# Mutating an antibody Fv against the FAD assembly factor SdhE

The target is SdhE from Rhodospirillales: MAESLDIRRKRLKLLSHQRGMLETSLLLRAFAERFLPDLNADGLDRYEAVVDALDNDLMDWIVGKTPPPAHIDPGIIEIIKNIRNET

The starting antibody Fv is: VH: QVQLVESGPEMRKPGESLKISCKTSGYNLKYFYSAWVRQLPGKGLQWMGIIYAGDGDTRYHPSVQGHVTMSTDSSLTTAYLQWSSLKASDTGIYYCARGGPPGFIIQRFESWGQGTLVTVSS VL: DIQLTQSPDSLAVSLGERATINCKSSQSLLSSSNGKNRLAWYQHKSGQPPKLLFFWASSRASGVSDRFSGSGSGTDFTLTIDNLQAEDVALYYCQHAGARYTNFGQGTKLEIK

Residues are numbered sequentially along each chain, not by an antibody scheme. All structures here are computed, so every effect on binding is a prediction and not a measurement.

The site is mostly helical. Heavy-chain CDR-H3 lies across target F35, L39 and I79, beside the polar R34, D38 and N40. Heavy-chain CDR-H1 follows target P74, G75, E78 and N82, while the light chain reaches target R9, P37 and D38. Each mutant is compared with the parent sequence, the best design so far.

## Heavy-chain R108S + light-chain S33G

Heavy-chain R108 forms a salt bridge with target D38, packs against F35 and hydrogen-bonds to the R34 backbone. Light-chain S33 bonds to target R9 through both backbone and side chain.

The mutant is predicted to bind far more weakly. S108 only grazes target R34, and G33 retains just the backbone bond. Both shortened residues give up polar contacts, so either could be responsible.

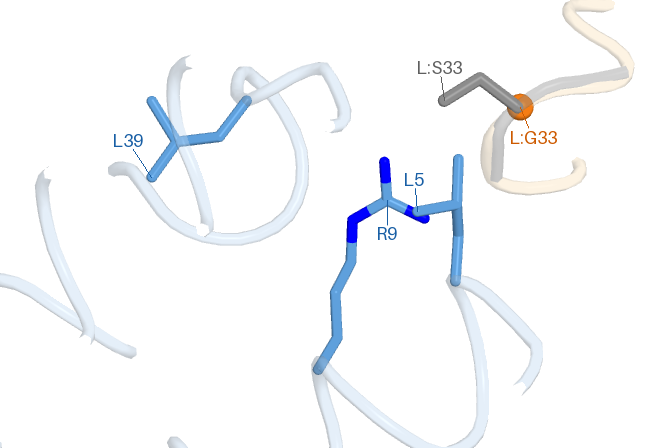
Light-chain S33G beside target L5, R9 and L39, with the old side chain gray, the new one orange and target residues blue. Throughout, dashed lines are the polar contacts of just the one model drawn; the description keeps to bonds found in a majority of the models.

## Heavy-chain F32I + F104Y + R108Y

Heavy-chain F32 rests on target G75, E78 and I79, and F104 on target F35, D38, L39 and I79. R108 supplies the salt bridge to target D38.

The modelled interaction gets much weaker. No reliable pose emerges, so the new contacts are unknown. Disturbing both phenylalanines around target I79 may be costly, but the three mutations cannot be separated.

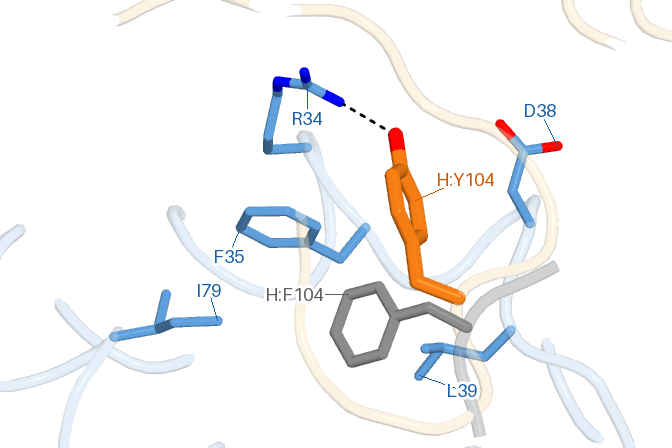
Heavy-chain F104Y with target R34, F35, D38, L39 and I79.

## Heavy-chain Y27L + F104H + E110M

Heavy-chain Y27 lightly brushes target E78 and N82, F104 covers the hydrophobic patch around target F35, and E110 pairs with target R34.

By the score, this mutant is greatly inferior. It cannot be placed confidently on the target. Histidine is more polar than phenylalanine and methionine cannot form a salt bridge, and either change might contribute.

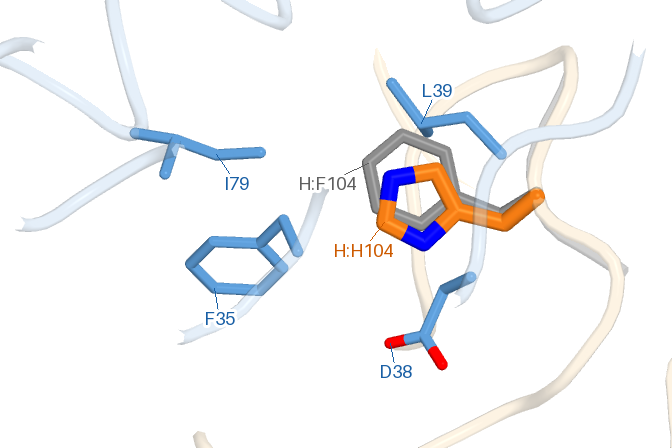
Heavy-chain F104H with target F35, D38, L39 and I79.

## Heavy-chain G100Y

Heavy-chain G100, in CDR-H3, has no side chain and makes no lasting contact with the target.

The modelled interaction gets stronger, and this mutant becomes the parent sequence. Y100 packs against target F35, which heavy-chain R108 ceases to cover. The gain belongs to this one mutation, probably because an aromatic ring fills unused space beside a hydrophobic residue.

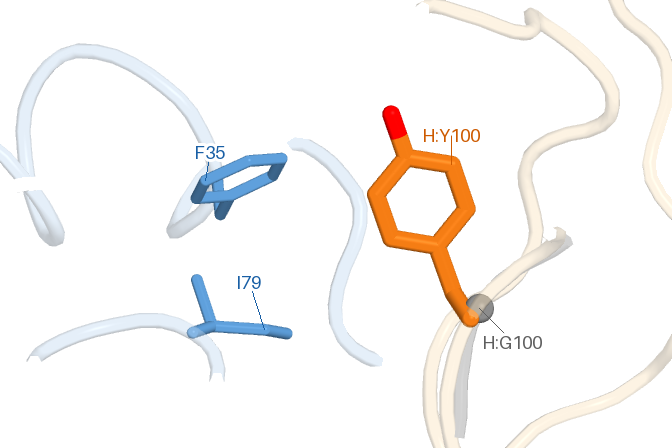
Heavy-chain G100Y with target F35 and I79.

## Heavy-chain N28S + F32P

Heavy-chain N28 bonds through its backbone to target E78, while F32 lies against target G75, E78 and I79.

Predicted binding is weaker. S28 preserves the backbone bond, but P32 scarcely reaches target E78. Loss of the ring's packing is the likelier cause, and proline may also constrain the loop.

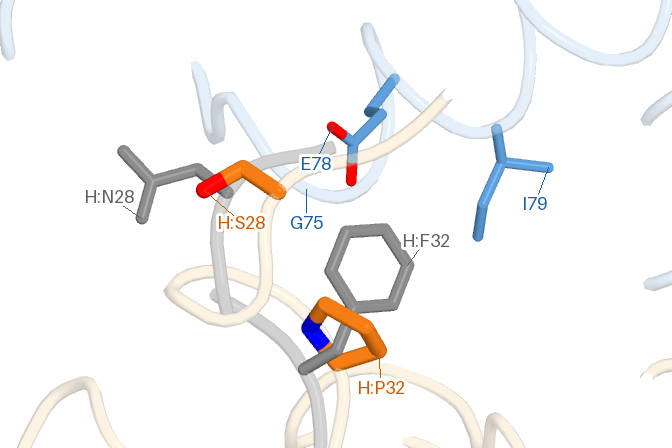
Heavy-chain F32P and N28S with target G75, E78 and I79.

## Heavy-chain N28T + G99S

Heavy-chain N28 holds target E78 by its backbone alone, and G99 has no persistent target contact.

This mutant is superior by the score, and both mutations enter the parent sequence. T28 keeps the backbone bond and adds a side-chain hydrogen bond to target E78, while S99 stays clear of the target. A hydroxyl suits a carboxylate partner and may explain the gain, although S99 could help by shaping CDR-H3.

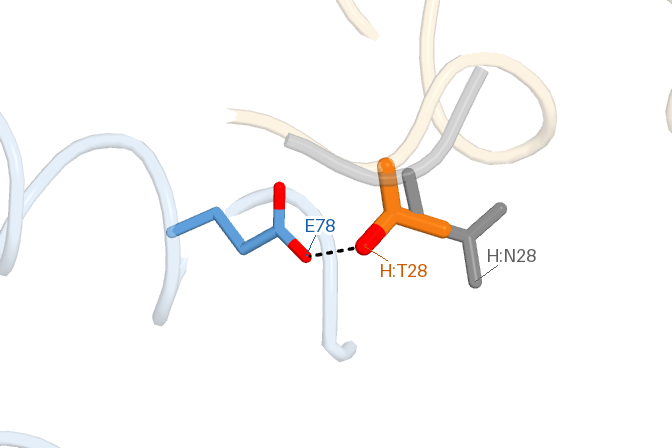
Heavy-chain N28T with target E78.

## Heavy-chain T28N + Y100L + light-chain S33D

Heavy-chain T28 bonds to target E78, and Y100 packs against target F35. In this parent, light-chain S33 meets target R9 through its backbone.

The mutant is predicted to bind more weakly. N28 loses the side-chain bond, L100 still touches target F35, and D33 keeps the backbone bond without forming a salt bridge. The missing hydroxyl and the loss of the aromatic ring are both plausible causes.

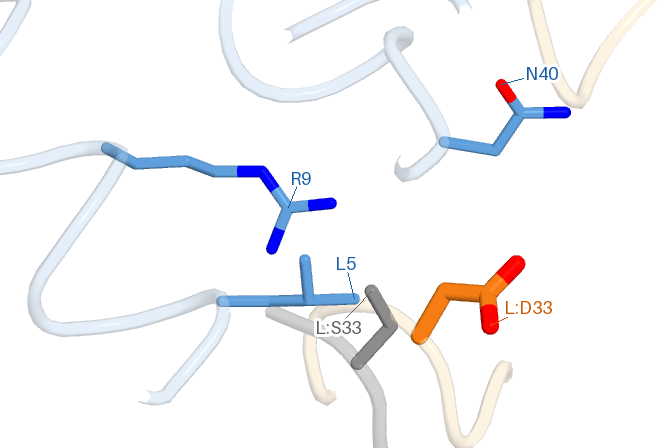
Light-chain S33D with target L5, R9 and N40.

## Light-chain S31Y

Light-chain S31, in CDR-L1, does not consistently touch the target.

The modelled interaction is essentially unchanged, so the parent sequence stays. Y31 just brushes target R9. An added ring apparently offers little when it has so little surface to lie against.

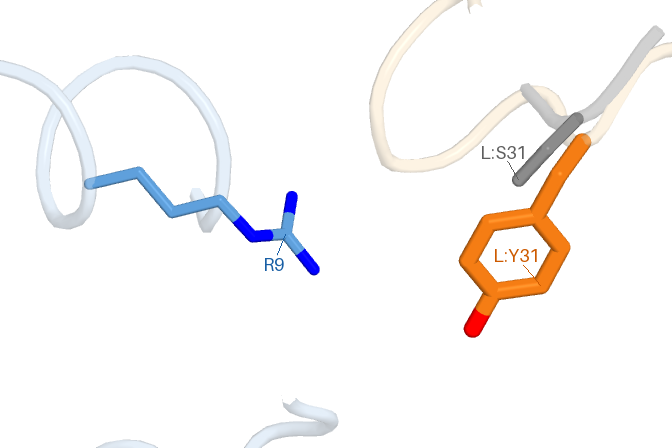
Light-chain S31Y with target R9.

## Heavy-chain P101K

Heavy-chain P101 sits against target G75 and I79.

With lysine here, the modelled interaction gets weaker. K101 forms a salt bridge with target D73 and still touches G75, but it leaves I79 and approaches the positively charged R46. Repulsion and lost packing probably outweigh the new ion pair, which shows why a charge must suit all its neighbours.

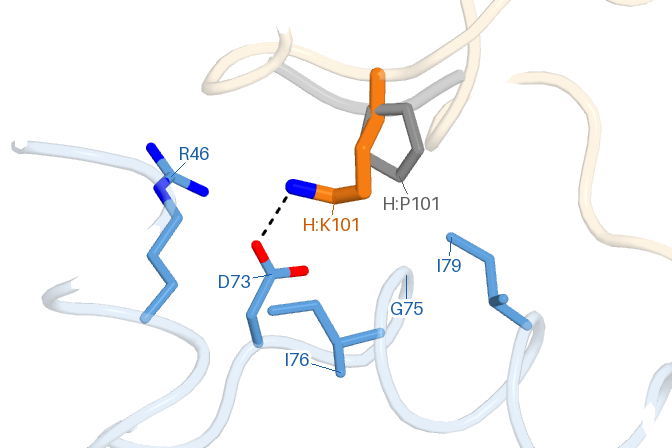
Heavy-chain P101K with target R46, D73, G75, I76 and I79.

## Heavy-chain P102Q + light-chain S33Y + N34W

Heavy-chain P102 skims target D42 and R46. Light-chain S33 bonds through its backbone to target R9, and light-chain N34 bonds to the backbone of target P37.

The combination is inferior by the score. Q102 gains a hydrogen bond to target R46, Y33 packs against D6, and W34 against R9 and P37, but the light-chain bonds to R9 and P37 disappear. Bulk may be a poor substitute for those bonds, or CDR-H3 may miss its proline.

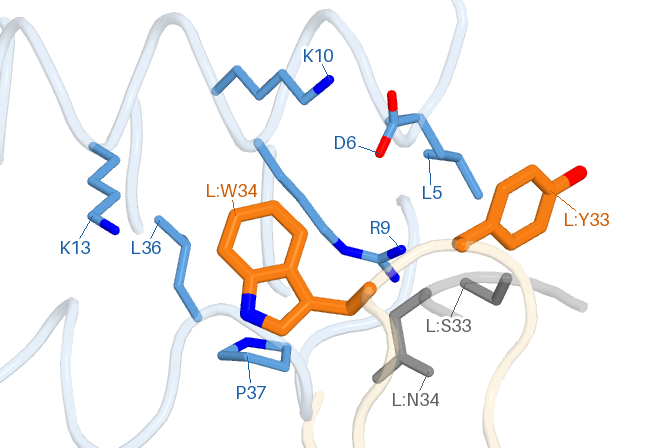
Light-chain N34W and S33Y with target L5, D6, R9, K10, K13, L36 and P37.

## Heavy-chain T28N + Y100L

Heavy-chain T28 offers its hydroxyl to target E78, and Y100 rests on target F35. Light-chain S33 is left unchanged this time.

Predicted binding becomes far weaker. N28 again keeps only its backbone bond, and L100 still reaches target F35. The result supports keeping threonine and tyrosine without showing which matters more. The contacts do not explain why the loss was smaller with light-chain S33D present.

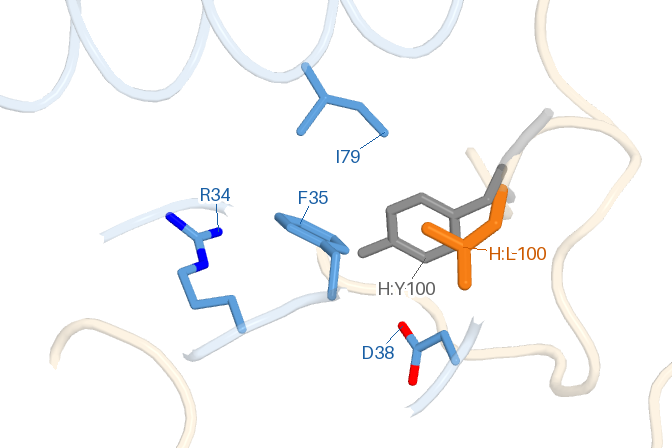
Heavy-chain Y100L with target R34, F35, D38 and I79.

## Heavy-chain G54R + G103F + light-chain K36R

Heavy-chain G54 makes no steady contact, while G103 forms a backbone-to-backbone hydrogen bond with target N40. Light-chain K36 leans on target P37.

The mutant is predicted to bind more tightly, and all three mutations join the parent sequence. F103 keeps the backbone bond and packs against target L39, D42, G43, R46, D73 and I76. R54 only grazes target P74, and R36 remains on P37. Nearby, heavy-chain Y100 gains contact with target I79 as P101 withdraws. The ring filling a previously unused pocket is the likeliest source of the gain, though it is not tested alone.

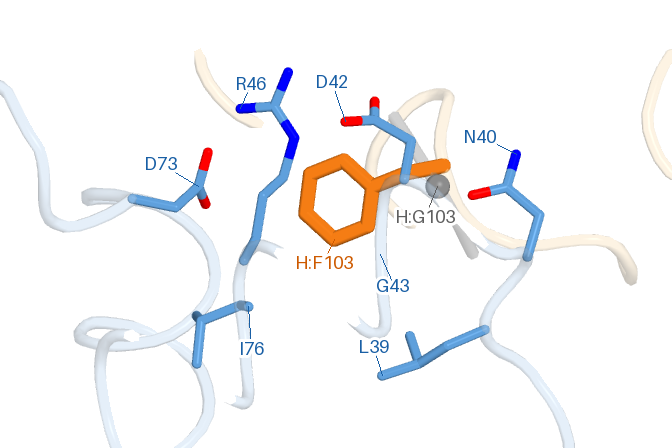
Heavy-chain G103F with target L39, N40, D42, G43, R46, D73 and I76.

## Heavy-chain F32I + F104R

Heavy-chain F32 now contacts target E78 and I79, and F104 spans target F35, D38, L39 and I79.

The modelled interaction gets far weaker, and no dependable pose is found. Although target D38 is close, arginine would bring a charge into a largely hydrophobic patch. F32I may share the blame.

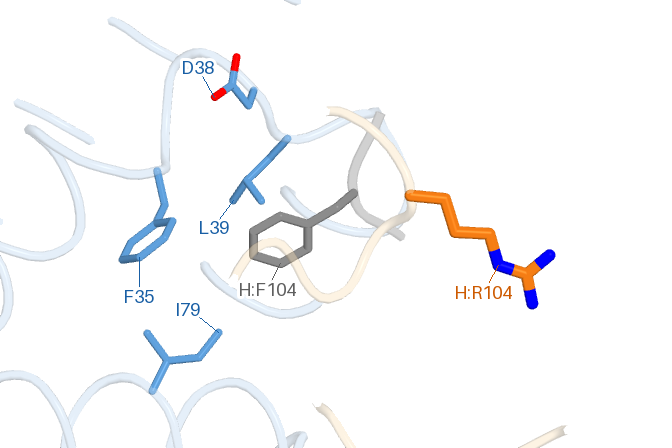
Heavy-chain F104R with target F35, D38, L39 and I79.

## Heavy-chain G26L + Y100A + F104I

The backbone of heavy-chain G26 bonds to target N82. Y100 and F104 both pack against target F35 and I79.

This mutant is much inferior by the score. L26 and A100 make no lasting contact, and I104 keeps target F35, D38 and L39 but misses I79. Heavy-chain T28 also loses its bonds to target E78. The loss probably combines a shifted CDR-H1 with thinner hydrophobic packing.

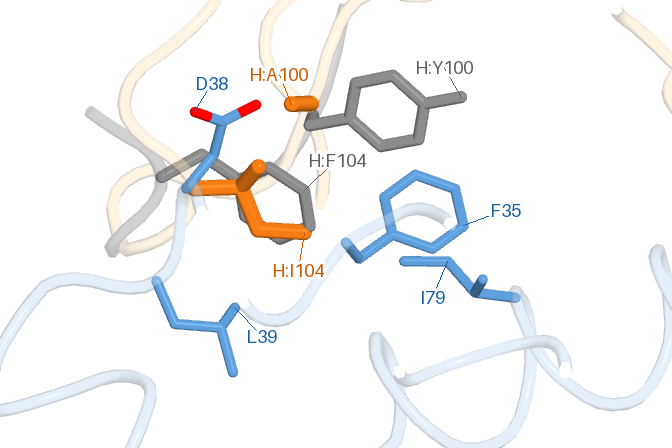
Heavy-chain F104I and Y100A with target F35, D38, L39 and I79.

## Heavy-chain R108Y

In this parent, heavy-chain R108 bridges to target D38, touches F35 and bonds to the R34 backbone.

Predicted binding stays about the same, and the parent sequence keeps arginine. Y108 hydrogen-bonds to target R34 and D38 and packs against R34, apparently compensating for the salt bridge. A large polar residue may therefore suffice here. This also points toward F32I or F104Y in the earlier mutant containing R108Y, although its parent differed.

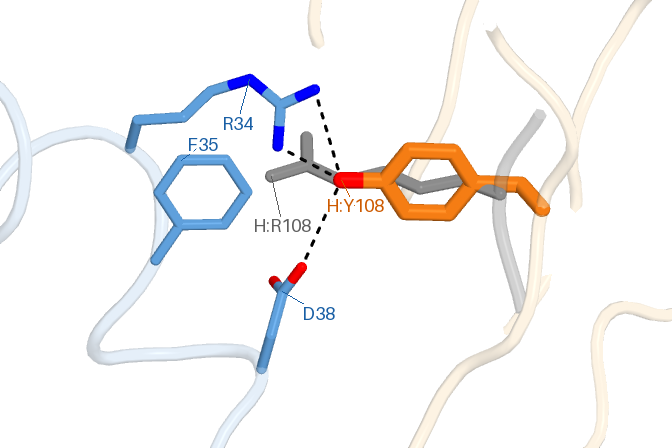
Heavy-chain R108Y with target R34, F35 and D38.

## Heavy-chain Y31A

Heavy-chain Y31 lies along target P74, G75 and E78.

The alanine mutant is predicted to bind more weakly. A31 hardly reaches target G75, and heavy-chain V2 and G26 both lose contact with target N82. The ring seems to cover the start of this helix and help seat the rest of CDR-H1.

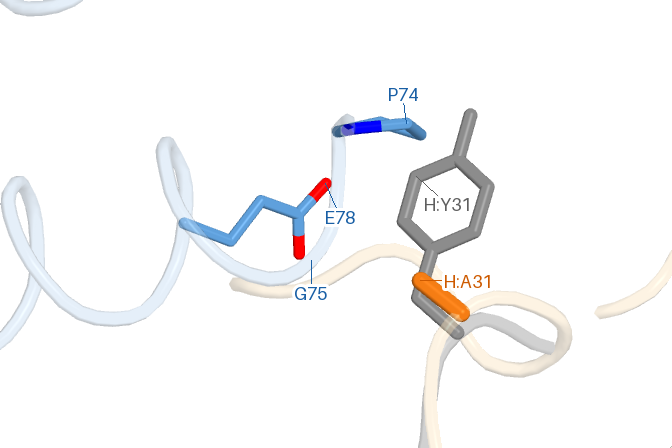
Heavy-chain Y31A with target P74, G75 and E78.

## Heavy-chain F103T + I105P

Heavy-chain F103 occupies the pocket between target L39, R46 and I76. I105 packs against target D38 and N40 and forms a backbone-to-backbone bond with D38.

The modelled interaction weakens sharply. T103 keeps the bond to target N40 but packs only against D42 and G43. P105 still touches N40 but loses the bond to D38, as expected of a residue without a backbone NH. Both the vacated pocket and the broken bond probably contribute.

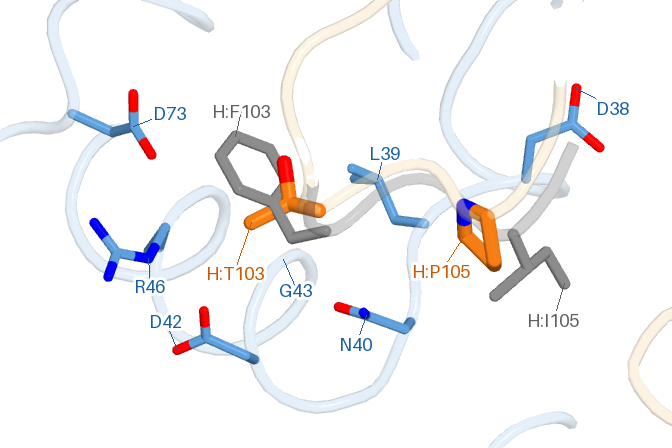
Heavy-chain F103T and I105P with target D38, L39, N40, D42, G43, R46 and D73.

## Light-chain S33D

Light-chain S33 here bonds to target R9 through both backbone and side chain.

The mutant is level with the parent sequence by the score and is not retained. D33 keeps only the backbone bond, with no salt bridge to the arginine. The serine hydroxyl appears dispensable, and a nearby opposite charge does not guarantee a gain.

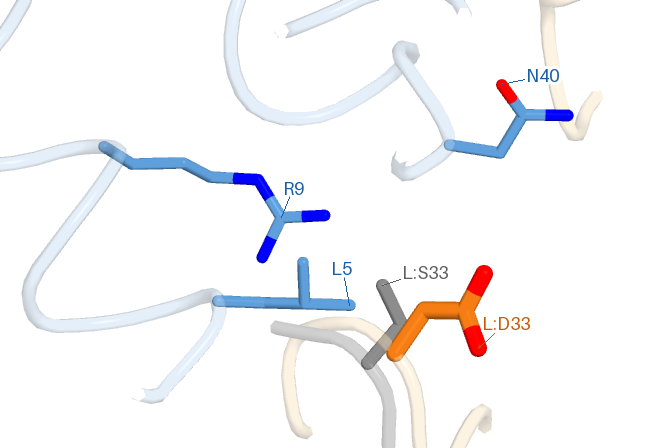
Light-chain S33D with target L5, R9 and N40.

## The resulting design

The best design carries heavy-chain N28T + G54R + G99S + G100Y + G103F and light-chain K36R. It is predicted to bind far more tightly than the starting Fv, with a confidently modelled interface.

Its sequence is: VH: QVQLVESGPEMRKPGESLKISCKTSGYTLKYFYSAWVRQLPGKGLQWMGIIYARDGDTRYHPSVQGHVTMSTDSSLTTAYLQWSSLKASDTGIYYCARSYPPFFIIQRFESWGQGTLVTVSS VL: DIQLTQSPDSLAVSLGERATINCKSSQSLLSSSNGRNRLAWYQHKSGQPPKLLFFWASSRASGVSDRFSGSGSGTDFTLTIDNLQAEDVALYYCQHAGARYTNFGQGTKLEIK

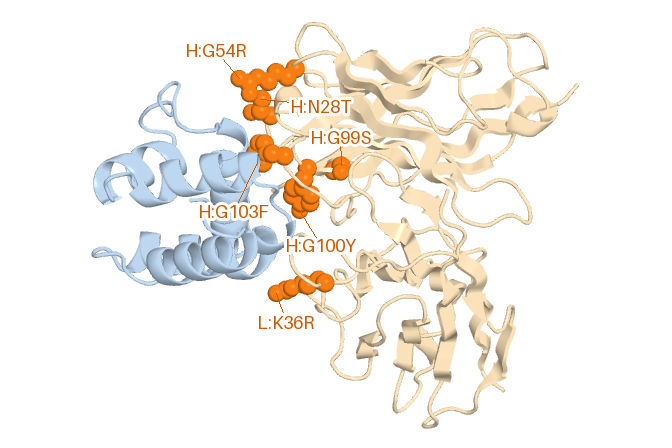
The whole final complex, with the target pale blue, the binder pale orange and side chains that differ from the start as orange spheres.

## What SdhE wants from a binder

The predictions favor aromatic side chains in CDR-H3: heavy-chain Y100 and F104 over target F35 and I79, and F103 in the pocket beside target L39 and I76. Y100 is supported by a single mutation, whereas the evidence for F103 and F104 comes from combinations. In CDR-H1, they favor rings at heavy-chain 31 and 32 along target P74 to I79, and threonine at 28 beside target E78.

Around this packing, the favored design keeps backbone bonds from heavy-chain 26, 103 and 105 to target N82, N40 and D38. Heavy-chain R98 also bonds to target N82, and E110 pairs with target R34. Heavy-chain 108 accepts arginine or tyrosine, both able to reach target R34 and D38. The light chain holds target R9, P37 and D38, with no predicted gain from the added bulk or charge tried at positions 31, 33 and 34.

The predictions argue against shrinking the heavy-chain interface rings, placing lysine at heavy-chain 101 near target R46, and, less directly, making heavy-chain 104 polar or putting proline at 32 or 105.